# Minibinder design against a bacterial kinase

The target is a bacterial kinase, or possibly one domain of it.

Target sequence: MAGQLVIFVGLQAAGKSSFFRERFASTHAHVSKDLMPRAARDKESRQLAQIEQALLIGQPVVVDNTNPRAADRAPLIELARRYEARVVGYFFEPGIQDSLRRNAAREPQVPKVAIFTTAKKLQPPSFEEGFDEIHDVRLAEGGGFSVAQRAR

Starting binder: NAEIERELQELIEIVVEMARLEGFRLTRRQLAFLRRYFRRFFRRGGDRYEIAERLYEYLARNQ

In silico complex, binder last:
């Protein structure tokens, strides 16, 4: 059975983990660097191993990181292609002020510098990278999500 | 060392942008202070984002 690799793309505090809990937690493995110790070495290799393990057993998997640049996403997509898995992207509409506000209201917080750094690096995902689907996500003020599948 | 100086410049640019969006400017003296502290902490191996955040908050409070 072919697996599925879901890649989230967006700023810190953009609602990615809440979206995972609401839409994917009952069906998908959860891979996130935030689940690793801060000082852990080889996080990229550990993460790729987690993803590969899920794909091997046909378990769909979400990569819940910022994944800001095409270069950051490329190894994930390449791994999924090796296992003939479907590659689905969710792009969380970037809003620095919204992310700063949500980050300030939660615990634990990330440094604001990290949010600005990610925003500077952020490259919207494109089909040329090898995504089979791309969905655009907006987080509403009431806590709901608006999701629209992007046309090719 | 060139890697460190590139990283330092990127952090300075980000801190300047943060100040602008929060409605204040860092002076030349404050920027020089940030550069000296970043270099010192980078050599010690500290977390650059945490250090930058703390120093920014200190400067923002002590305008």
């Amino acid at each position: 059975m072919a697996g599925q690799l879901v890649i989230f793309v967006g700023l810190q505090a953009a609602g990615k983990s809440s979206f995972f809990r609401e839409r994917f937690a009952s069906t998908h493995a959860h891979v996130s660097k935030d689940l690793m110790p801060r000082a852990a070495r080889d996080k990229e290799s550990r993460q790729l191993a987690q993803i590969e393990q899920a794909l091997l057993i046909g378990q769909p998997v979400v990569v819940d990181n910022t994944n800001p640049r095409a270069a950051d996403r490329a190894p994930l997509i390449e791994l999924a292609r090796r296992y003939e898995a479907r590659v689905v992207g969710y792009f969380f509409e970037p809003g620095i002020q919204d992310s700063l506000r949500r980050n300030a209201a939660r615990e634990p917080q990330v440094p604001k510098v990290a949010i600005f750094t990610t925003a500077k690096k952020l490259q919207p995902p494109s089909f040329e990278e090898g995504f089979d689907e791309i969905h655009d996500v907006r987080l509403a003020e009431g806590g709901g999500f608006s999701v629209a599948q992007r046309a090719r | 060392n060139a890697e460190i100086e590139r990283e330092l410049q990127e952090l300075i640019e980000i801190v300047v942008e943060m100040a602008r969006l929060e409605g204040f400017r860092l002076t030349r003296r404050q920027l020089a202070f940030l550069r000296r502290y970043f270099r010192r902490f980078f050599r010690r191996g500290g977390d650059r984002y945490e250090i930058a955040e703390r120093l920014y908050e200190y400067l923002a409070r002590n305008q």

All structures here are computed, and the effects on binding are estimates drawn from them that no experiment has tested.

## Helices 1 and 3

The first candidate changes L11→T and M18→A in binder helix 1 and Y49→W in helix 3, and predicted binding is weaker. Helix 1 gives up hydrophobic bulk while helix 3 gains a larger ring. Neither this candidate nor the starting design can be placed reliably on the target, so no contact explains the difference. The starting design remains the running best.

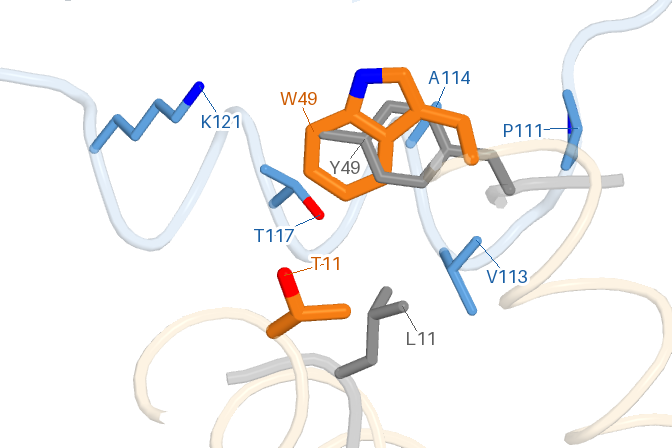
Binder changes Y49→W and L11→T near target P111, V113, A114, T117 and K121, with old side chains in gray, new ones in orange and target residues in blue. Here and below, any dashes link polar atoms that lie close in one sampled model; the text counts only contacts that most of the models share.

With L21→Y in helix 1, D47→Q in a loop and A52→F in helix 3, predicted affinity is about the same. Adding aromatic rings and removing a negative charge leaves the binder's placement uncertain, and the changes are not kept.

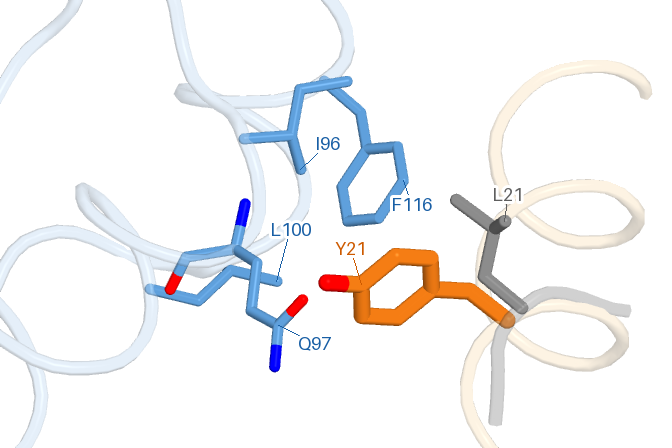
L21→Y beside target I96, Q97, L100 and F116.

Changing A52→G and E53→D, both in helix 3, is predicted to improve binding. The binder now has a defined position, in which D53 rests against target K112 and hydrogen-bonds to its backbone. Aspartate keeps glutamate's charge on a shorter, less flexible side chain, which may suit a fixed backbone partner. G52 makes no consistent contact with the target, but its share of the gain cannot be separated from that of D53. This candidate becomes the running best.

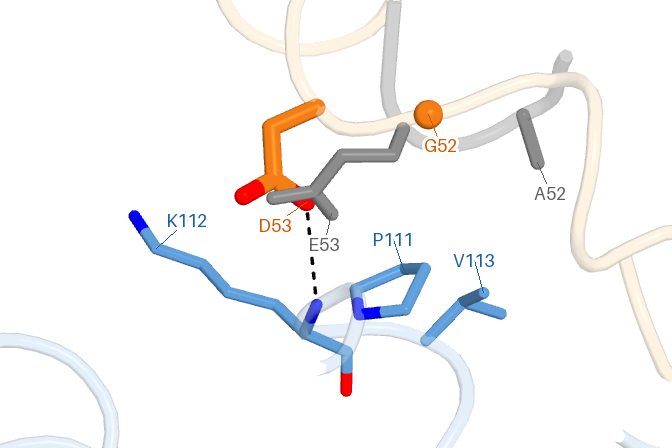
E53→D and A52→G with target P111, K112 and V113.

## The middle and end of helix 1

The pair L11→E and I14→V is expected to reduce affinity sharply. In the running best, L11 grazes target V113, and I14 lies against target V113, F116, T117 and K120. After the changes, the model no longer settles on a binding position. A carboxylate beside the nonpolar V113 is a plausible cause, although the smaller side chain at 14 is not tested separately. The pair is dropped.

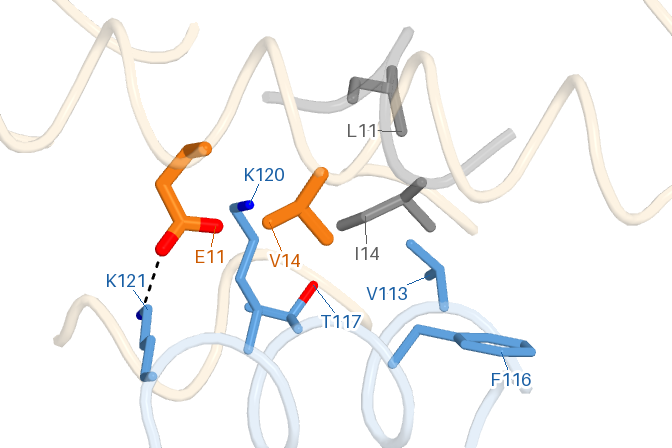
I14→V and L11→E facing target V113, F116, T117, K120 and K121.

Predicted binding is weaker with E10→D and E13→Y. Both original glutamates engage target K120, E10 by resting against it and E13 through a salt bridge. Aspartate shortens the reach of one and tyrosine removes the charge of the other, and the binder's placement becomes uncertain. A poorer match to the lysine may be responsible. Both glutamates stay.

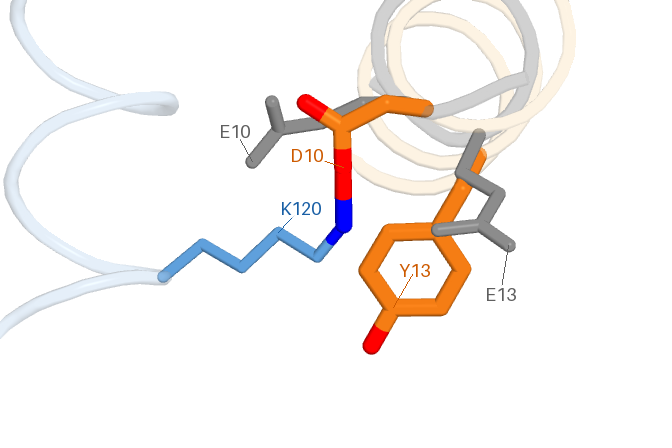
E10→D and E13→Y next to target K120.

On its own, L21→F increases predicted affinity. The leucine reaches only target F116, whereas phenylalanine also lies against target I96, Q97 and L100. Its broad, nonpolar ring appears to cover a largely hydrophobic patch that leucine leaves open. Nearby, binder M18 gains contact with target V113, and binder E17 loosens from F116. F21 joins the running best.

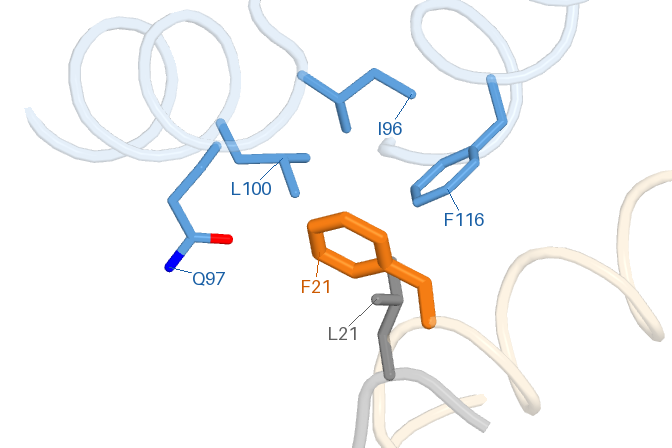
L21→F among target I96, Q97, L100 and F116.

Combining E13→N with E17→Y leaves predicted binding essentially unchanged. In this running best, E13 only brushes target K120, and asparagine does the same. Y17 sits more fully against target F116 and K120 than the glutamate does, but binder R48 loses a hydrogen bond to target T117. The gain and loss may offset each other, and the candidate is set aside.

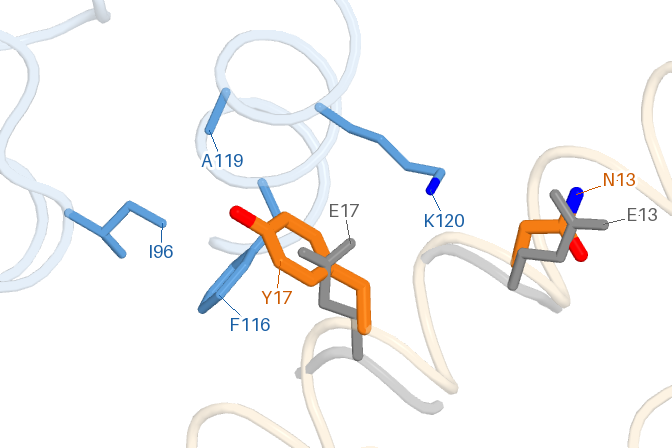
E17→Y and E13→N with target I96, F116, A119 and K120.

A candidate carrying E13→M, M18→K and E22→D is predicted to impair binding severely. Before the changes, E13 lightly touches target K120, M18 nestles against target K112, V113 and F116, and E22 forms a salt bridge with K112. Afterward there is no dependable binding position. Lysine at 18 would bring a positive charge into nonpolar surroundings and close to K112, while aspartate at 22 may be too short for the salt bridge. The loss cannot be pinned on one change, and none is kept.

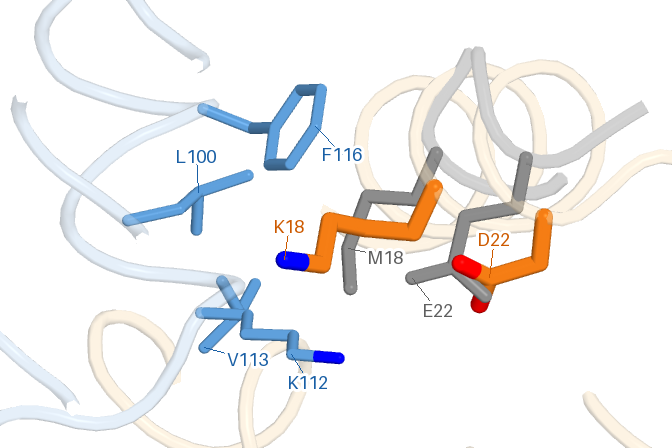
M18→K and E22→D, laid onto the earlier design's pose, with target L100, K112, V113 and F116.

Predicted affinity decreases with M18→L and F21→W, although both are conservative changes. L18 keeps target K112 and F116 but loses V113, and W21 keeps target Q97 and F116 but loses I96 and L100. The binder's E22 salt bridge and R48 hydrogen bond also go. New contacts, from binder E17 to F116 and from binder R48 and Y49 to target T117, do not make up the difference. Shape seems to matter here as well as hydrophobicity, so M18 and F21 remain.

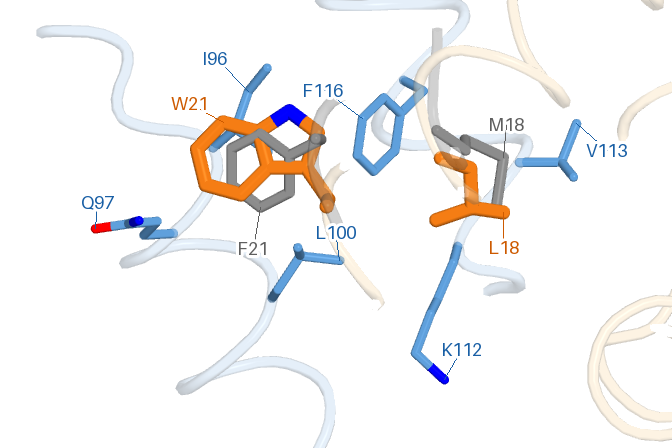
F21→W and M18→L against target I96, Q97, L100, K112, V113 and F116.

## Helix 1 and the scaffold around it

T27→S in a loop and Y37→E in helix 2 are together expected to enhance affinity. Neither position has a lasting contact with the target before or after. The differences appear elsewhere: binder Y49 gains contact with target P111 and V113, and D53 adds a hydrogen bond to the V113 backbone, while R48 loses its bond to target T117. The changes may subtly alter how helix 3 is presented, though the contacts do not show how. Both enter the running best.

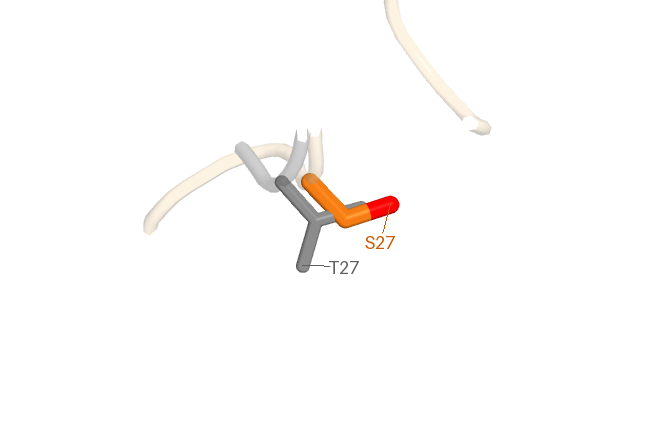
T27→S, with no target residue close enough to be drawn.

With M18→D and F21→I, predicted binding is far weaker. The methionine lies against target K112, V113 and F116, and the phenylalanine against target I96, Q97, L100 and F116. With both replaced, the binder cannot be placed with confidence. Aspartate is costly to bury against nonpolar groups, and isoleucine lacks the ring's reach, so either could contribute. The running best is unchanged.

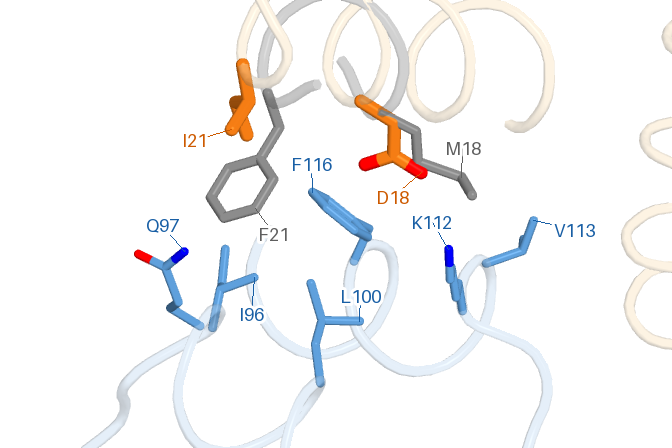
M18→D and F21→I, laid onto the earlier design's pose, with target I96, Q97, L100, K112, V113 and F116.

The single change E17→Q makes no appreciable difference to predicted affinity. The glutamate rests against target F116, while glutamine only skims F116 and K120. As with the earlier tyrosine, removing the charge has little apparent cost, which suggests a tolerant position at the rim of the interface. E17 stays.

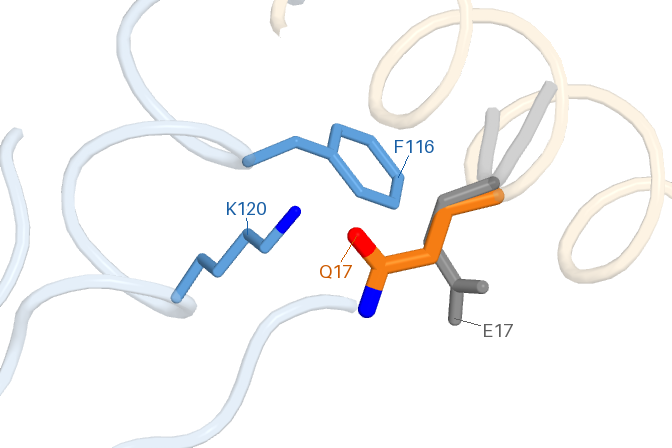
E17→Q near target F116 and K120.

Next come I12→A and I14→V in helix 1 with F33→W in helix 2, a set that is predicted to improve binding. Positions 12 and 33 do not engage the target. V14 keeps target F116 and T117 but loses the isoleucine's contacts with V113 and K120. Binder E13 now leans on K120, while binder Y49 loses V113 and R48 comes close to the like-charged target K121. These shifts do not readily explain the gain, but the set becomes part of the running best. Valine is evidently acceptable at 14 in this setting, which points toward L11→E as the likelier problem in the earlier pair.

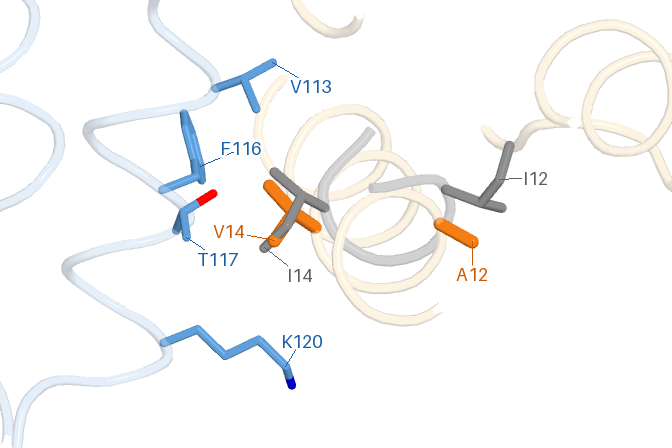
I14→V and I12→A with target V113, F116, T117 and K120.

## The faces of helices 1 and 3 and their supports

Predicted affinity falls steeply with V14→Y, Y49→A and E50→H. In the running best, V14 meets target F116 and T117, Y49 covers target P111, A114 and T117, and E50 just reaches P111. The candidate has no well-defined position on the target. Tyrosine may be too bulky for a site that accepts valine or isoleucine, and alanine removes the ring that helix 3 lays on the target. Their effects cannot be separated from each other or from that of H50, and all are discarded.

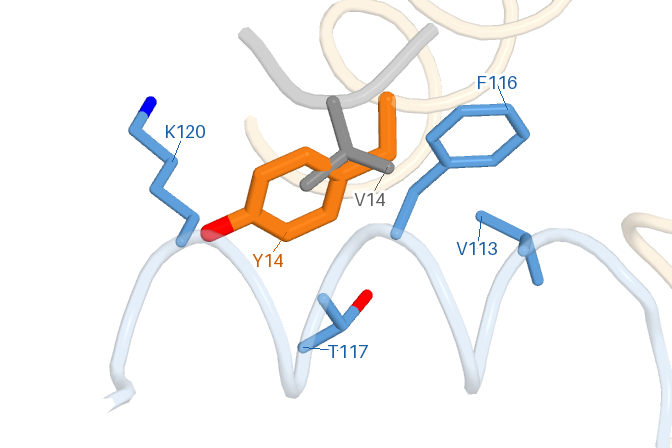
V14→Y facing target V113, F116, T117 and K120.

L8→T, F38→L and N62→Q, one in each helix, give stronger predicted binding. None of these positions holds a contact with the target in either design. Binder V14 and Y49 both gain contact with target V113, and R48 no longer sits close to target K121, which may relieve some repulsion. Meanwhile, Y49 leaves target P111 and binder E22 loses its salt bridge to target K112. The benefit is presumably indirect and cannot be assigned to one change. This candidate is the new running best.

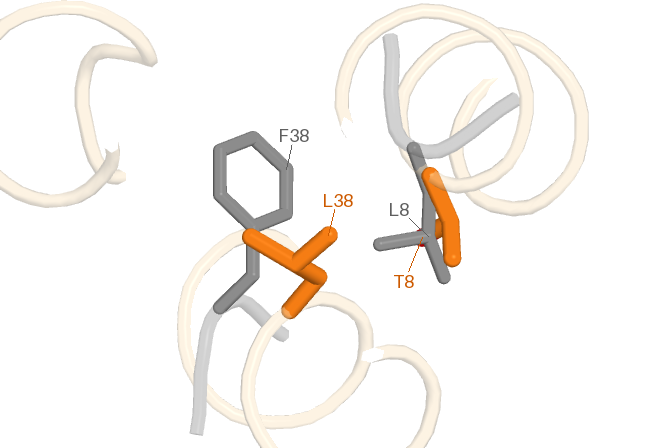
L8→T and F38→L, with no target residue near enough to appear.

Changing F21→V together with Y49→S is expected to reduce affinity greatly. V21 retains only target F116, giving up I96, Q97 and L100. Where Y49 lies against target V113 and A114, serine makes just a glancing contact with P111. Both helices thus lose an aromatic ring and the nonpolar surface it covers, which probably accounts for the drop. The rings are retained.

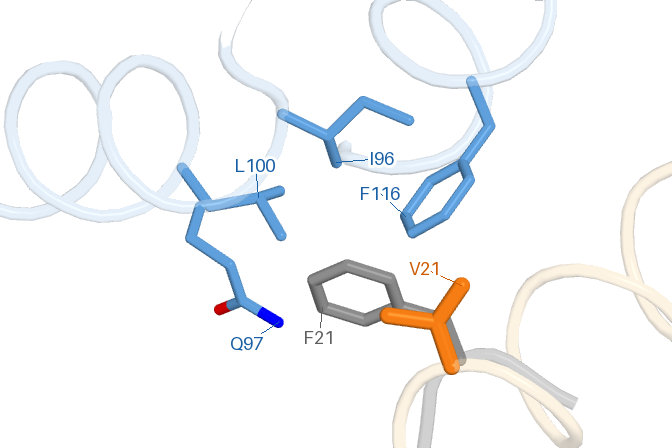
F21→V with target I96, Q97, L100 and F116.

The charge reversal E13→K is predicted to impair binding. In the running best, E13 forms a salt bridge with target K120, whereas the lysine makes no sustained contact with the target. Since neutral asparagine was tolerated in an earlier candidate where E13 barely reached K120, the cost may reflect like charges as well as the lost bridge. E13 is kept.

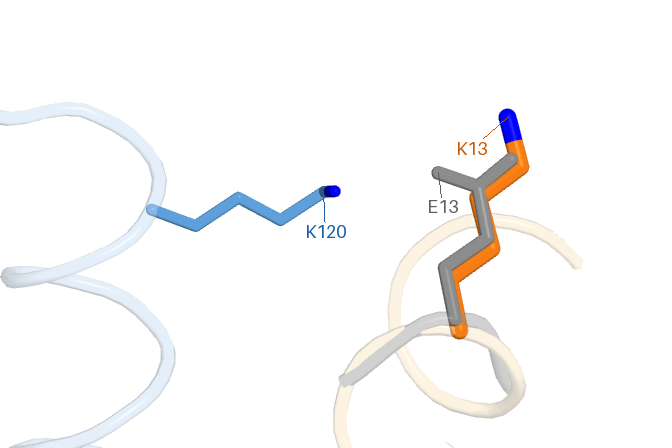
E13→K beside target K120.

With F21→M alone, predicted binding is much weaker. Methionine still touches target F116 but does not reach I96, Q97 or L100. Because nothing else changes, this candidate isolates the value of the phenylalanine: a flexible hydrophobic chain apparently cannot replace the flat ring. F21 stays.

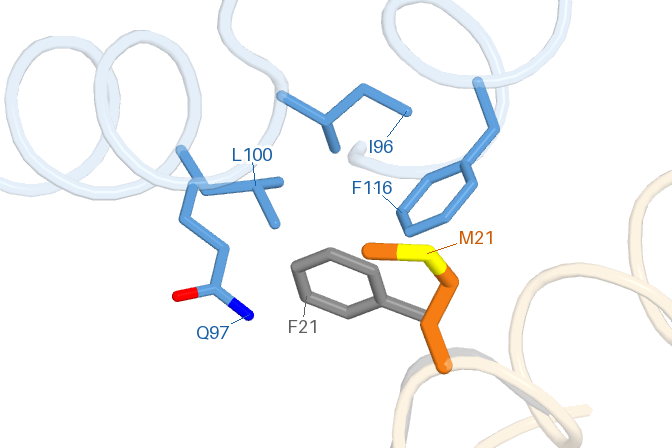
F21→M with target I96, Q97, L100 and F116.

## The whole interface

The best design overall is the candidate that adds L8→T, F38→L and N62→Q. It also carries A52→G, E53→D, L21→F, T27→S, Y37→E, I12→A, I14→V and F33→W. Its predicted binding is far stronger than that of the starting design, and its interface is modeled with confidence.

Final binder: NAEIERETQELAEVVVEMARFEGFRLSRRQLAWLRRELRRFFRRGGDRYEIGDRLYEYLARQQ

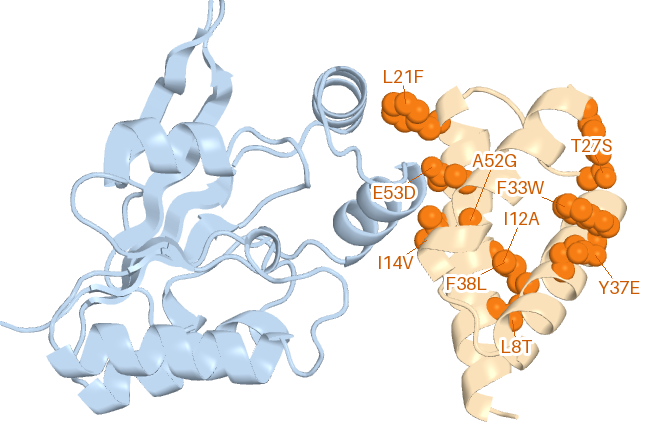
The final complex, with the target in pale blue, the binder in pale orange and the side chains that differ from the start as orange spheres.

The predictions favor a binder that lays a hydrophobic stripe of helix 1 across target V113 and F116. The clearest preference is for phenylalanine at binder position 21, where it also reaches target I96, Q97 and L100. Leucine and methionine do less well in direct comparisons, and candidates with tryptophan, isoleucine or valine lose ground alongside other changes. The stripe continues with methionine at 18, valine or isoleucine at 14 and leucine at 11. On helix 3, the models favor keeping the Y49 ring against target V113 and A114.

Acidic binder residues border this nonpolar center. D53 hydrogen-bonds to the backbone of target K112 and V113, E57 pairs with target K112, and E13 pairs with target K120. Position 17 is comparatively forgiving, and changes away from the interface can raise predicted affinity for reasons the contacts leave unclear.

The predictions argue against a positive charge at 13 and against losing the ring at 21. With less certainty, because these changes come in combinations, they also disfavor charged side chains at 11 or 18, a bulky ring at 14 and a small residue at 49.